Editing a nanobody against a putative bacterial quinone binding protein

The target was a putative quinone binding protein from bacteria, possibly a single domain of it: MPIVPDMVGIVSADLPRSVRFYRLVGLDFPDPEGEDYVEVKTPNGYRISLNAVELDKKLTPGWVAPRGQRLSLAFLCDSPKHVDKTYAAIVAAGFEGVKEPWDAFWGQRYALVADPDGAHVSLFAPLK

The starting nanobody, numbered sequentially along the chain, was: EVQLVESGGGLVQAGGSLRLSCVASGIDIKYLLLAWYRQPPGNERDWVATIYEDTAKYADSVKGRFTVSRDNAKNTLYLQMNSLEPEDTATYYCWDHKNDIWGQGTLVTVSS

Modelled complex:
């Protein structure tokens, strides 16, 4: 069997709060129930998880806090107007807006928010 | 099929109260972000209130007078509107942010 991409893990300092954020971008995580790990399977079959940072600290010799934005997740909305309304809804729910929606030069309505740990998350829809 | 259906609109005198309901079908509202918007006659649709879990936010024009709430067991979103003013006259819509779905609207008319 070939090596295949299968999942992405997101590190979180506060799993319940991260679950609240990622539900707003369409990831239907179950309640963590005090666990250090929760995951969801997307309709495409790819898995996305939230992992407690405290577990990572225990398992990783020489653990250090990440810095900068090396990876980002992007979530597709059904229209440019849906991008704008979702951005506003996320900010209204008490999460950080990084860049208000705009028409990007690559042909998408695009917006940037931050998850509770400061990771940038993109919202987008094709302009056409 | 996901549907939202508003009700509870009507004619009320200034200073009066109304409670609007938005009943969802085809989706469980428990983990959804839901909002109320209103469209005054001849104007664009304006944000009124948002609720997500136990957190509610309000437009400045309605703070202290309107309360958004929900009953997950009845799959219903509410807007309690108190101390109504003629400027509150509008068609009120509920919105499900995740599915980008609106109800048909319910008309509120506040007379002097």
């Amino acid at each position: 069997m070939p090596i295949v991409p299968d999942m992405v893990g997101i590190v979180s300092a506060d799993l319940p709060r991260s679950v609240r954020f990622y539900r707003l971008v369409g990831l239907d995580f179950p309640d963590p129930e005090g666990e250090d790990y929760v995951e969801v399977k997307t309709p495409n079959g790819y898995r996305i998880s939230l992992n407690a940072v405290e577990l990572d600290k225990k398992l990783t010799p020489g653990w250090v806090a990440p810095r900068g934005q090396r990876l980002s997740l992007a979530f597709l909305c059904d229209s440019p107007k849906h991008v704008d309304k979702t951005y506003a809804a996320i900010v209204a729910a008490g999460f950080e807006g990084v860049k208000e929606p705009w028409d990007a030069f690559w042909g998408q309505r695009y917006a940037l928010v931050a998850d509770p740990d400061g990771a940038h998350v993109s919202l987008f829809a094709p302009l056409k | 099929e996901v549907q939202l259906v508003e009700s509870g609109g009507g004619l009320v005198q200034a200073g009066g109260s109304l409670r609007l309901s938005c009943v969802a079908s085809g989706i469980d509202i428990k983990y959804l972000l839901l909002a109320w918007y209103r469209q005054p006659p001849g104007n664009e649709r304006d944000w009124v209130a948002t609720i997500y879990e136990d957190t509610a936010k309000y437009a400045d024009s309605v703070k202290g007078r309107f309360t958004v709430s929900r009953d997950n067991a009845k799959n219903t979103l509410y807007l309690q509107m108190n101390s109504l003013e003629p400027e509150d006259t509008a068609t009120y819509y509920c919105w499900d942010h995740k599915n980008d779905i609106w109800g048909q609207g319910t008309l509120v008319t506040v007379s002097s």

Every structure and binding outcome here came from a prediction model, and nothing was measured in the lab.

The first mutant carried T50Q, in the nanobody's CDR2. The model could not place the starting design on the target with confidence, so the threonine had no contacts to report. The edit was predicted to improve binding greatly, and this mutant became the parent sequence. Q50 lay against target A89, in a helix, and hydrogen bonded to its backbone. Alanine has no polar side chain to pair with, but it leaves the main chain accessible, and glutamine probably had the reach to use it where threonine did not.

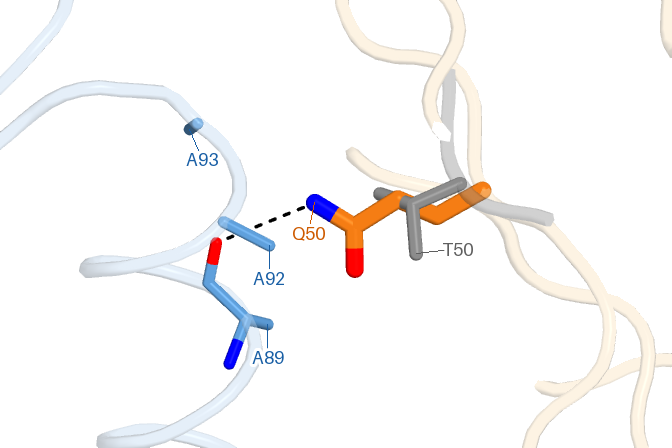
T50Q near target A89, A92 and A93, with the old side chain in gray, the new one in orange and target residues in blue. The close-ups each come from a single predicted structure, whose polar contacts are dashed; some don't hold up in repeat predictions, and the text doesn't count them.

Next came Y52I, also in CDR2. The tyrosine rested on the target's helical residues R20 and L24 and made a hydrogen bond to the R20 backbone. This mutant ranked far worse, and the model no longer settled on a binding mode. Isoleucine is hydrophobic, but it has neither a flat ring nor a hydroxyl, so it likely could not replace that combination of packing and polar anchoring.

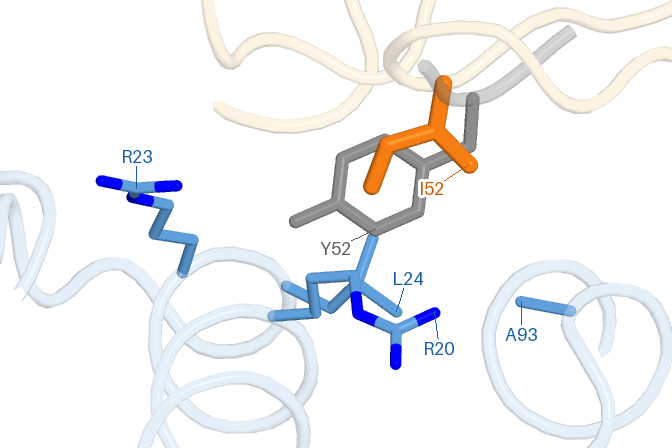
Y52I with target R20, R23, L24 and A93.

Y31E+D100K changed two loops at once. In CDR1, the nanobody's Y31 touched target R23 and D31, hydrogen bonding to the latter. In CDR3, D100 sat against target D78 and H82, uncomfortably near the like charge of D78 but salt bridged to K85. The pair was expected to hurt binding badly, and it left no reliable pose. Each new charge could have met a like charge on the target, the glutamate at D31 and the lysine at K85, but the two effects could not be separated.

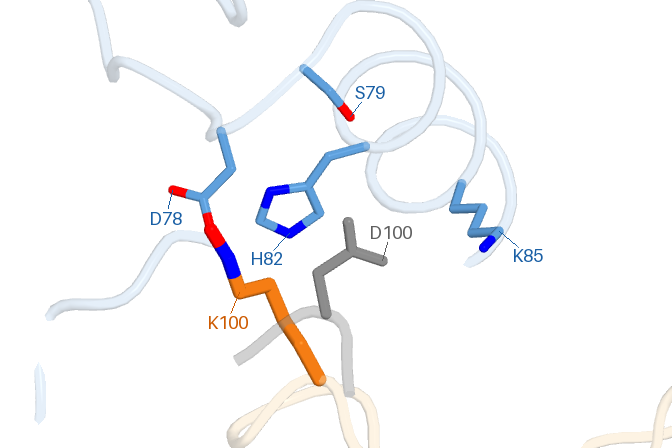
D100K with target D78, S79, H82 and K85.

Y52H+D100E swapped the tyrosine on target R20 and L24 for a smaller ring, and lengthened the acid that sat among target D78, H82 and K85. Conservative as both edits looked, together they were predicted to be very damaging. The complex could not be modelled with confidence. Histidine may have fallen short of the R20 backbone, and glutamate kept a negative charge near D78, so either could have contributed.

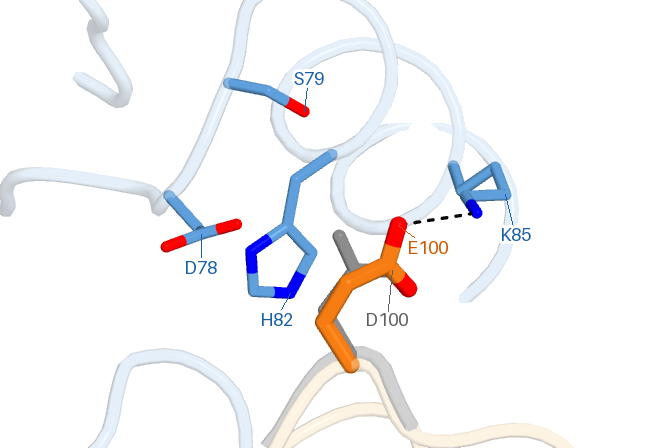
D100E with target D78, S79, H82 and K85.

With Y52L, leucine replaced the tyrosine that spanned target R20 and L24. The mutant ranked worse, though by less than the isoleucine version had. L52 still touched L24, but both the packing and the backbone hydrogen bond at R20 were gone. Leucine branches farther from the main chain than isoleucine, which may have let it do the hydrophobic part of the tyrosine's job.

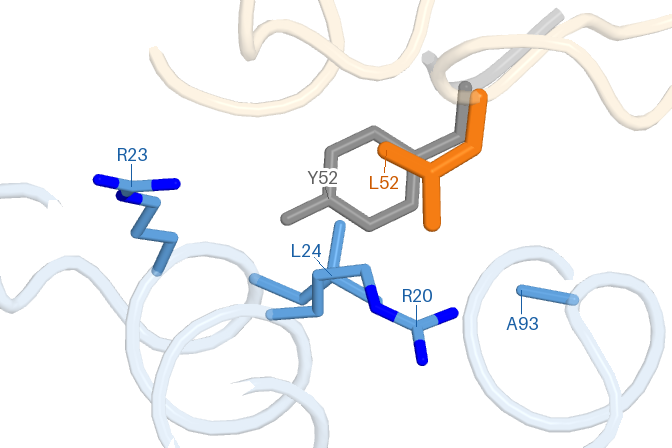
Y52L with target R20, R23, L24 and A93.

Y31R+Y52S replaced two nanobody tyrosines, the one on target R23 and D31 and the one on target R20 and L24. Predicted binding was severely impaired, and no dependable pose emerged. Arginine might have paired with D31 but would also have faced R23, while serine keeps a hydroxyl without the reach of tyrosine. Removing two rings from the same helix was plausibly too much, although neither edit could be blamed alone.

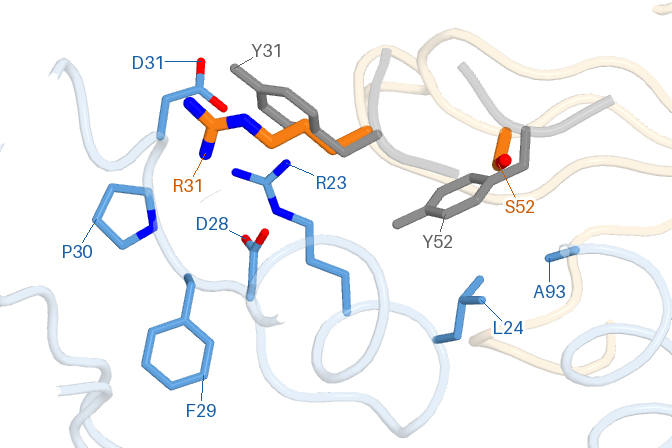
Y31R+Y52S with target R23, L24, D28, F29, P30, D31 and A93.

H97Q was an edit in CDR3. The histidine touched target L24 and T86 and hydrogen bonded to the L24 backbone, while its own backbone bonded to target H82. The edit was expected to help, and the mutant took over as the parent sequence. Q97 kept both hydrogen bonds and added one to T86, which it still lay against, though it gave up the packing against L24. The neighbouring nanobody residue K98 also came into contact with target G26. A flexible amide was probably better able than a rigid ring to satisfy polar partners on two helices at once.

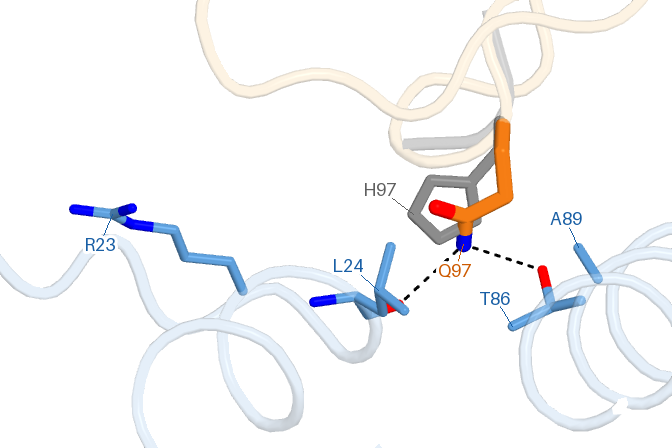
H97Q with target R23, L24, T86 and A89.

Q50D put a short acid in place of the glutamine that bonded to the backbone of target A89. It ranked far worse. D50 held no consistent contact with the target, and the salt bridge from nanobody D100 to target K85 disappeared as well. Aspartate is shorter and normally cannot donate a hydrogen bond, so it was likely a poor match for an exposed backbone carbonyl among alanines.

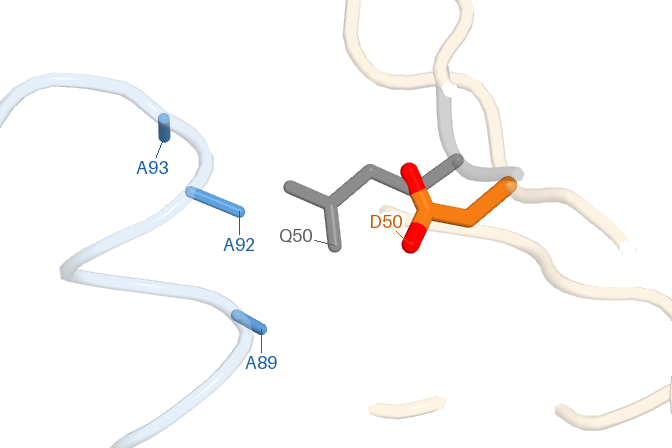
Q50D with target A89, A92 and A93.

Q50T restored the original threonine, this time with Q97 present, in place of the glutamine on target A89. The reversion was predicted to impair binding. A pose survived, but T50 made no lasting contact in it. That supported the idea that position 50 needed length as well as polarity.

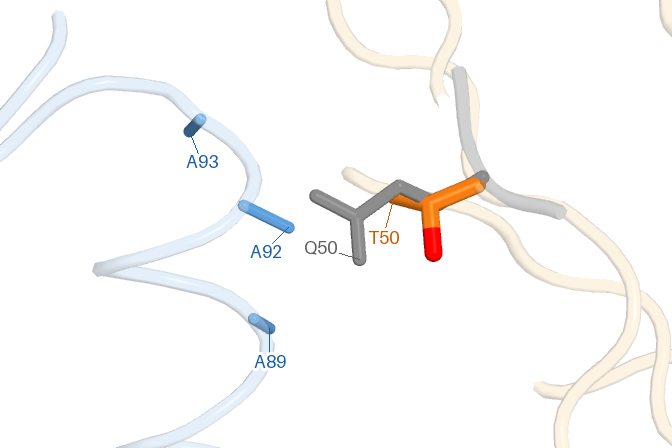
Q50T with target A89, A92 and A93.

Y31E was then tried by itself, replacing the nanobody tyrosine that lay on target R23 and hydrogen bonded to target D31. It was expected to hurt. E31 stayed against R23 and formed a salt bridge with it, but it also brought a negative charge close to the target's D31, and the bridge between nanobody D100 and target K85 was lost. The new ion pair apparently did not pay for the repulsion and the missing ring. A neutral side chain seemed better suited to this spot between opposite charges.

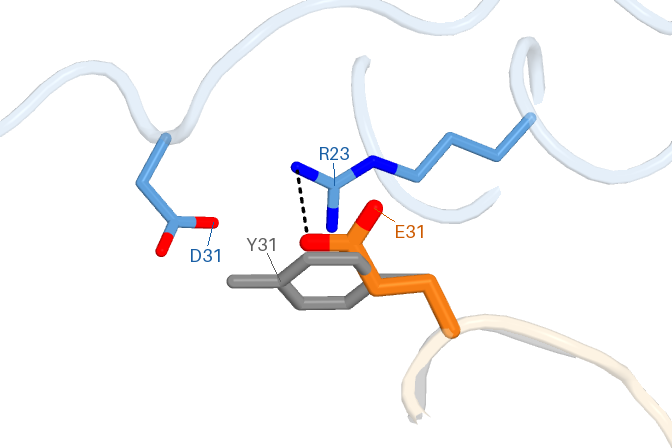
Y31E with target R23 and D31.

L33R changed a CDR1 leucine that touched both target L24 and A89, linking two helices. This was predicted to be highly damaging, and the model found no convincing way to dock the mutant. The likely trouble was a long, charged side chain forced into a nonpolar spot with no acid to pair with.

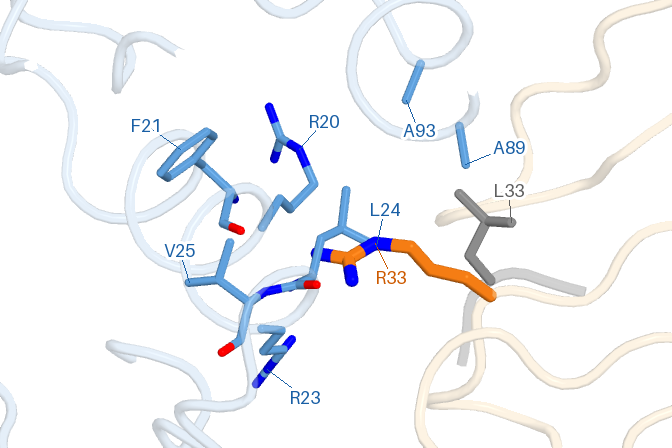
L33R laid onto the parent's pose, with target R20, F21, R23, L24, V25, A89 and A93.

E53D+D100N altered two nanobody acids. E53, in CDR2, lay against target R20 and formed a salt bridge with R23. D100 touched target D78 and H82, with its charge close to D78 and paired with K85. The combination was predicted to be advantageous and was carried forward as the parent sequence. D53 still touched R20 and now made its salt bridge there instead. N100 kept the contacts with D78 and H82 and hydrogen bonded to D78, while the K85 bridge went away. Turning a repulsion into a hydrogen bond was an appealing explanation, but neither edit was tried alone, so the credit belonged to the pair.

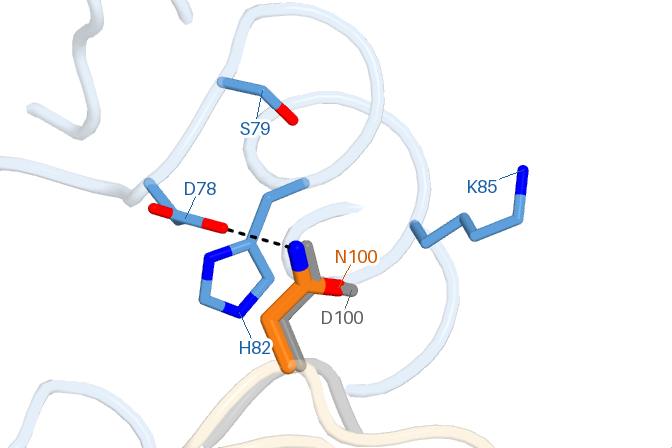
D100N with target D78, S79, H82 and K85.

Y52D placed an acid where the tyrosine covered target R20 and L24 and bonded to the R20 backbone. The mutant ranked far below the parent sequence and could not be positioned reliably. An arginine nearby might suggest a salt bridge, but the tyrosine had been using the backbone and nonpolar surface there, and aspartate was probably too short and too polar for either.

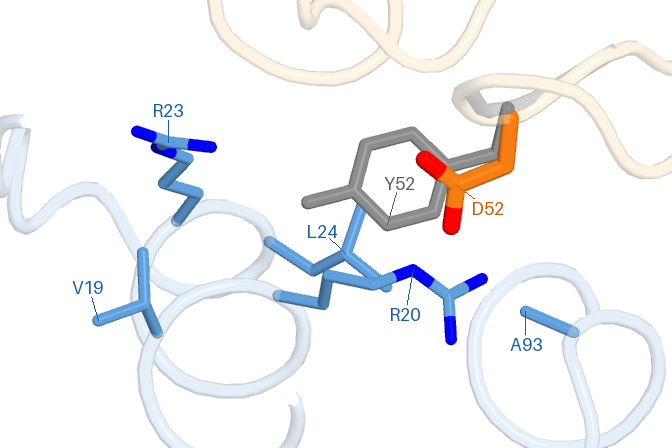
Y52D laid onto the parent's pose, with target V19, R20, R23, L24 and A93.

K57D reversed the charge of a CDR2 lysine that hydrogen bonded to the backbone of target A92. The prediction was that it would impair binding. D57 only grazed A92, and the bond was gone. Free carbonyls near the end of a helix tend to suit a long, positively charged donor, which may be why a short acid did less well.

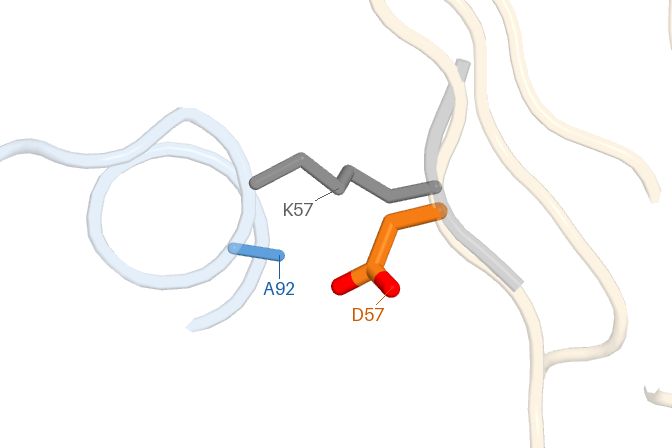
K57D with target A92.

L33Y put an aromatic ring in place of the leucine nestled against target L24 and A89. It was expected to hurt a great deal, and no trustworthy pose remained. Tyrosine is uncharged, so taken with the arginine result, this suggested that the site had little room for anything larger than leucine.

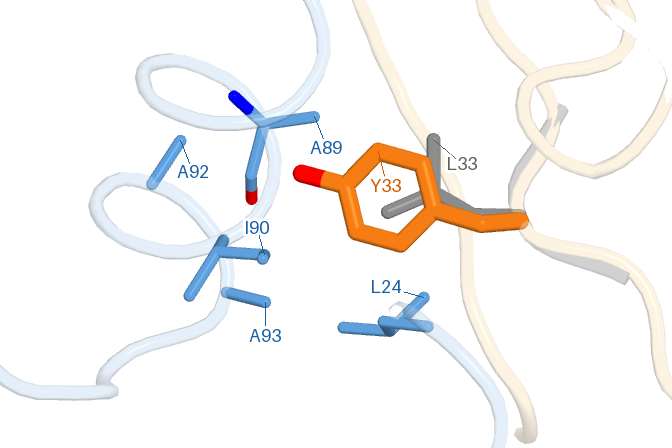
L33Y laid onto the parent's pose, with target L24, A89, I90, A92 and A93.

Q50M+K57L substituted hydrophobic residues for two nanobody side chains that bonded to the target backbone, Q50 at A89 and K57 at A92. This mutant ranked worse. M50 and L57 both settled against A92, and both hydrogen bonds were lost. The alanine-rich surface might look like an invitation to greasy residues, but the packing seemed not to make up for the polar bonds. How much each edit cost was unclear.

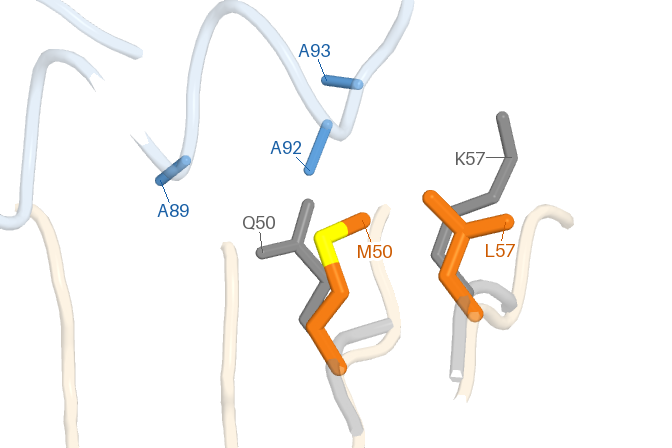
Q50M+K57L with target A89, A92 and A93.

Y52P+Q97K changed the tyrosine on target R20 and L24 along with the glutamine that hydrogen bonded to target L24, H82 and T86. A large loss of binding was predicted, and the model gave no clear placement. Proline removes the aromatic ring and may distort CDR2, while lysine would bring a charge into a site that had held neutral residues. Since every single edit at position 52 had already done harm, this said little about K97 itself.

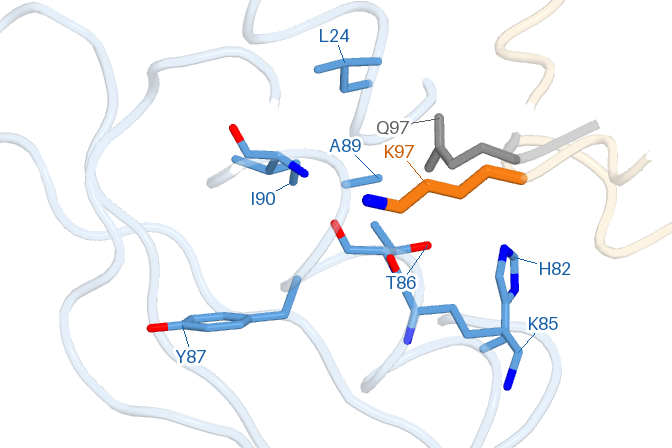
Q97K laid onto the parent's pose, with target L24, H82, K85, T86, Y87, A89 and I90.

Q50T+Q97H returned two nanobody glutamines to their starting identities, the one bonded to target A89 and the one bonded to target L24, H82 and T86. The double reversion ranked much worse. T50 again had no stable partner. H97 kept the bonds to L24 and H82 and touched L24 and T86, but lacked the hydrogen bond to T86. Nanobody K57 also lost its bond to the target's A92 backbone. This agreed with the earlier single edits, in which each glutamine had been favored, and suggested that D53 and N100 could not stand in for them.

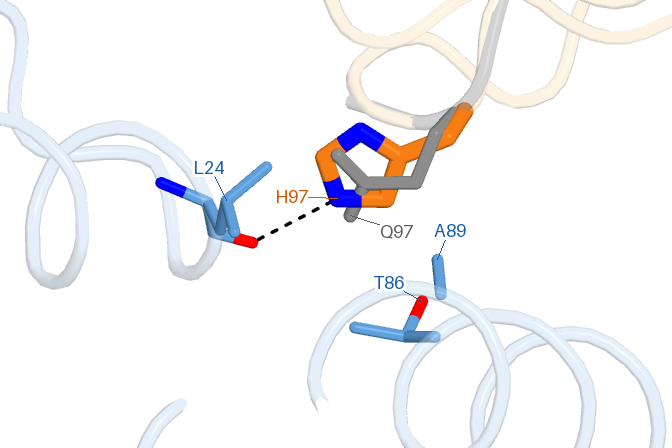
Q97H with target L24, T86 and A89.

Y52R+N100S replaced the tyrosine on target R20 and L24 and the asparagine that touched target H82 and bonded to D78. Together they were predicted to impair binding severely, leaving the pose unresolved. Arginine would have sat near the positive charges of target R20 and R23, and serine may have been too short to reach D78. Losing the tyrosine could have been enough, so the effect of serine remained unknown.

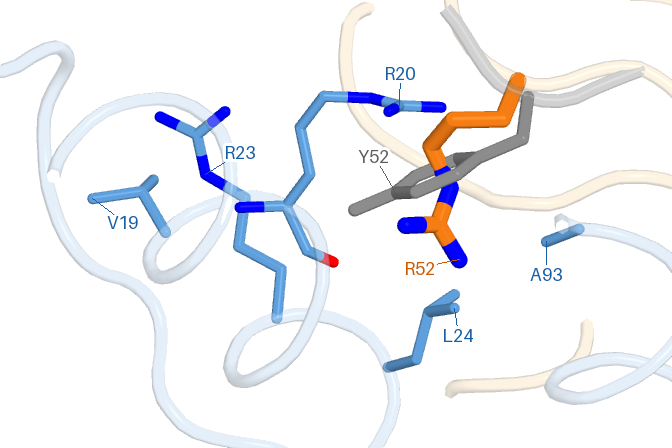
Y52R laid onto the parent's pose, with target V19, R20, R23, L24 and A93.

The best design overall was T50Q+E53D+H97Q+D100N. It ranked far better than the start, although its modelled interface was only moderately confident. Its sequence was: EVQLVESGGGLVQAGGSLRLSCVASGIDIKYLLLAWYRQPPGNERDWVAQIYDDTAKYADSVKGRFTVSRDNAKNTLYLQMNSLEPEDTATYYCWDQKNNIWGQGTLVTVSS

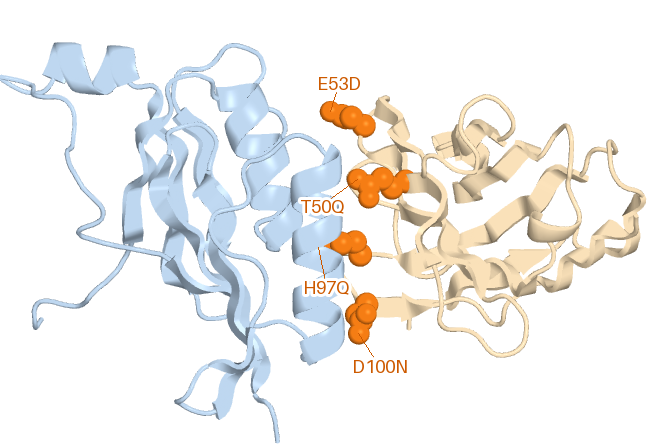
The whole final complex, with the target in pale blue, the nanobody in pale orange and the side chains that differ from the start as orange spheres.

Against this target, the predictions favored a snug nonpolar centre surrounded by hydrogen bonds, several of them to helix backbone. The centre was nanobody L33 on target L24 and A89, together with Y52 on target R20 and L24, and no replacement tried at either position held up. Around it, they favored a neutral aromatic at nanobody position 31 for target R23 and D31, a long amide at 50 for the A89 backbone, a lysine at 57 for the A92 backbone, and a glutamine at 97 linking the L24 backbone to T86. A short acid at 53 facing target R20 and a neutral amide at 100 facing target D78 were favored as a pair. In the final model, nanobody Y37, W95 and W102 also pressed against target K85, and K98 touched target G26 and paired with D28, but those positions were never varied.

The predictions argued against bulk or charge at position 33, giving up the tyrosine at 52, short side chains at 50, acids at 31, 50 or 57, and trading the backbone bonds at 50 and 57 together for hydrophobic contact. A new salt bridge was not enough in itself, especially with a like charge beside it, and well-placed neutral hydrogen bonding groups were generally the better predicted choice.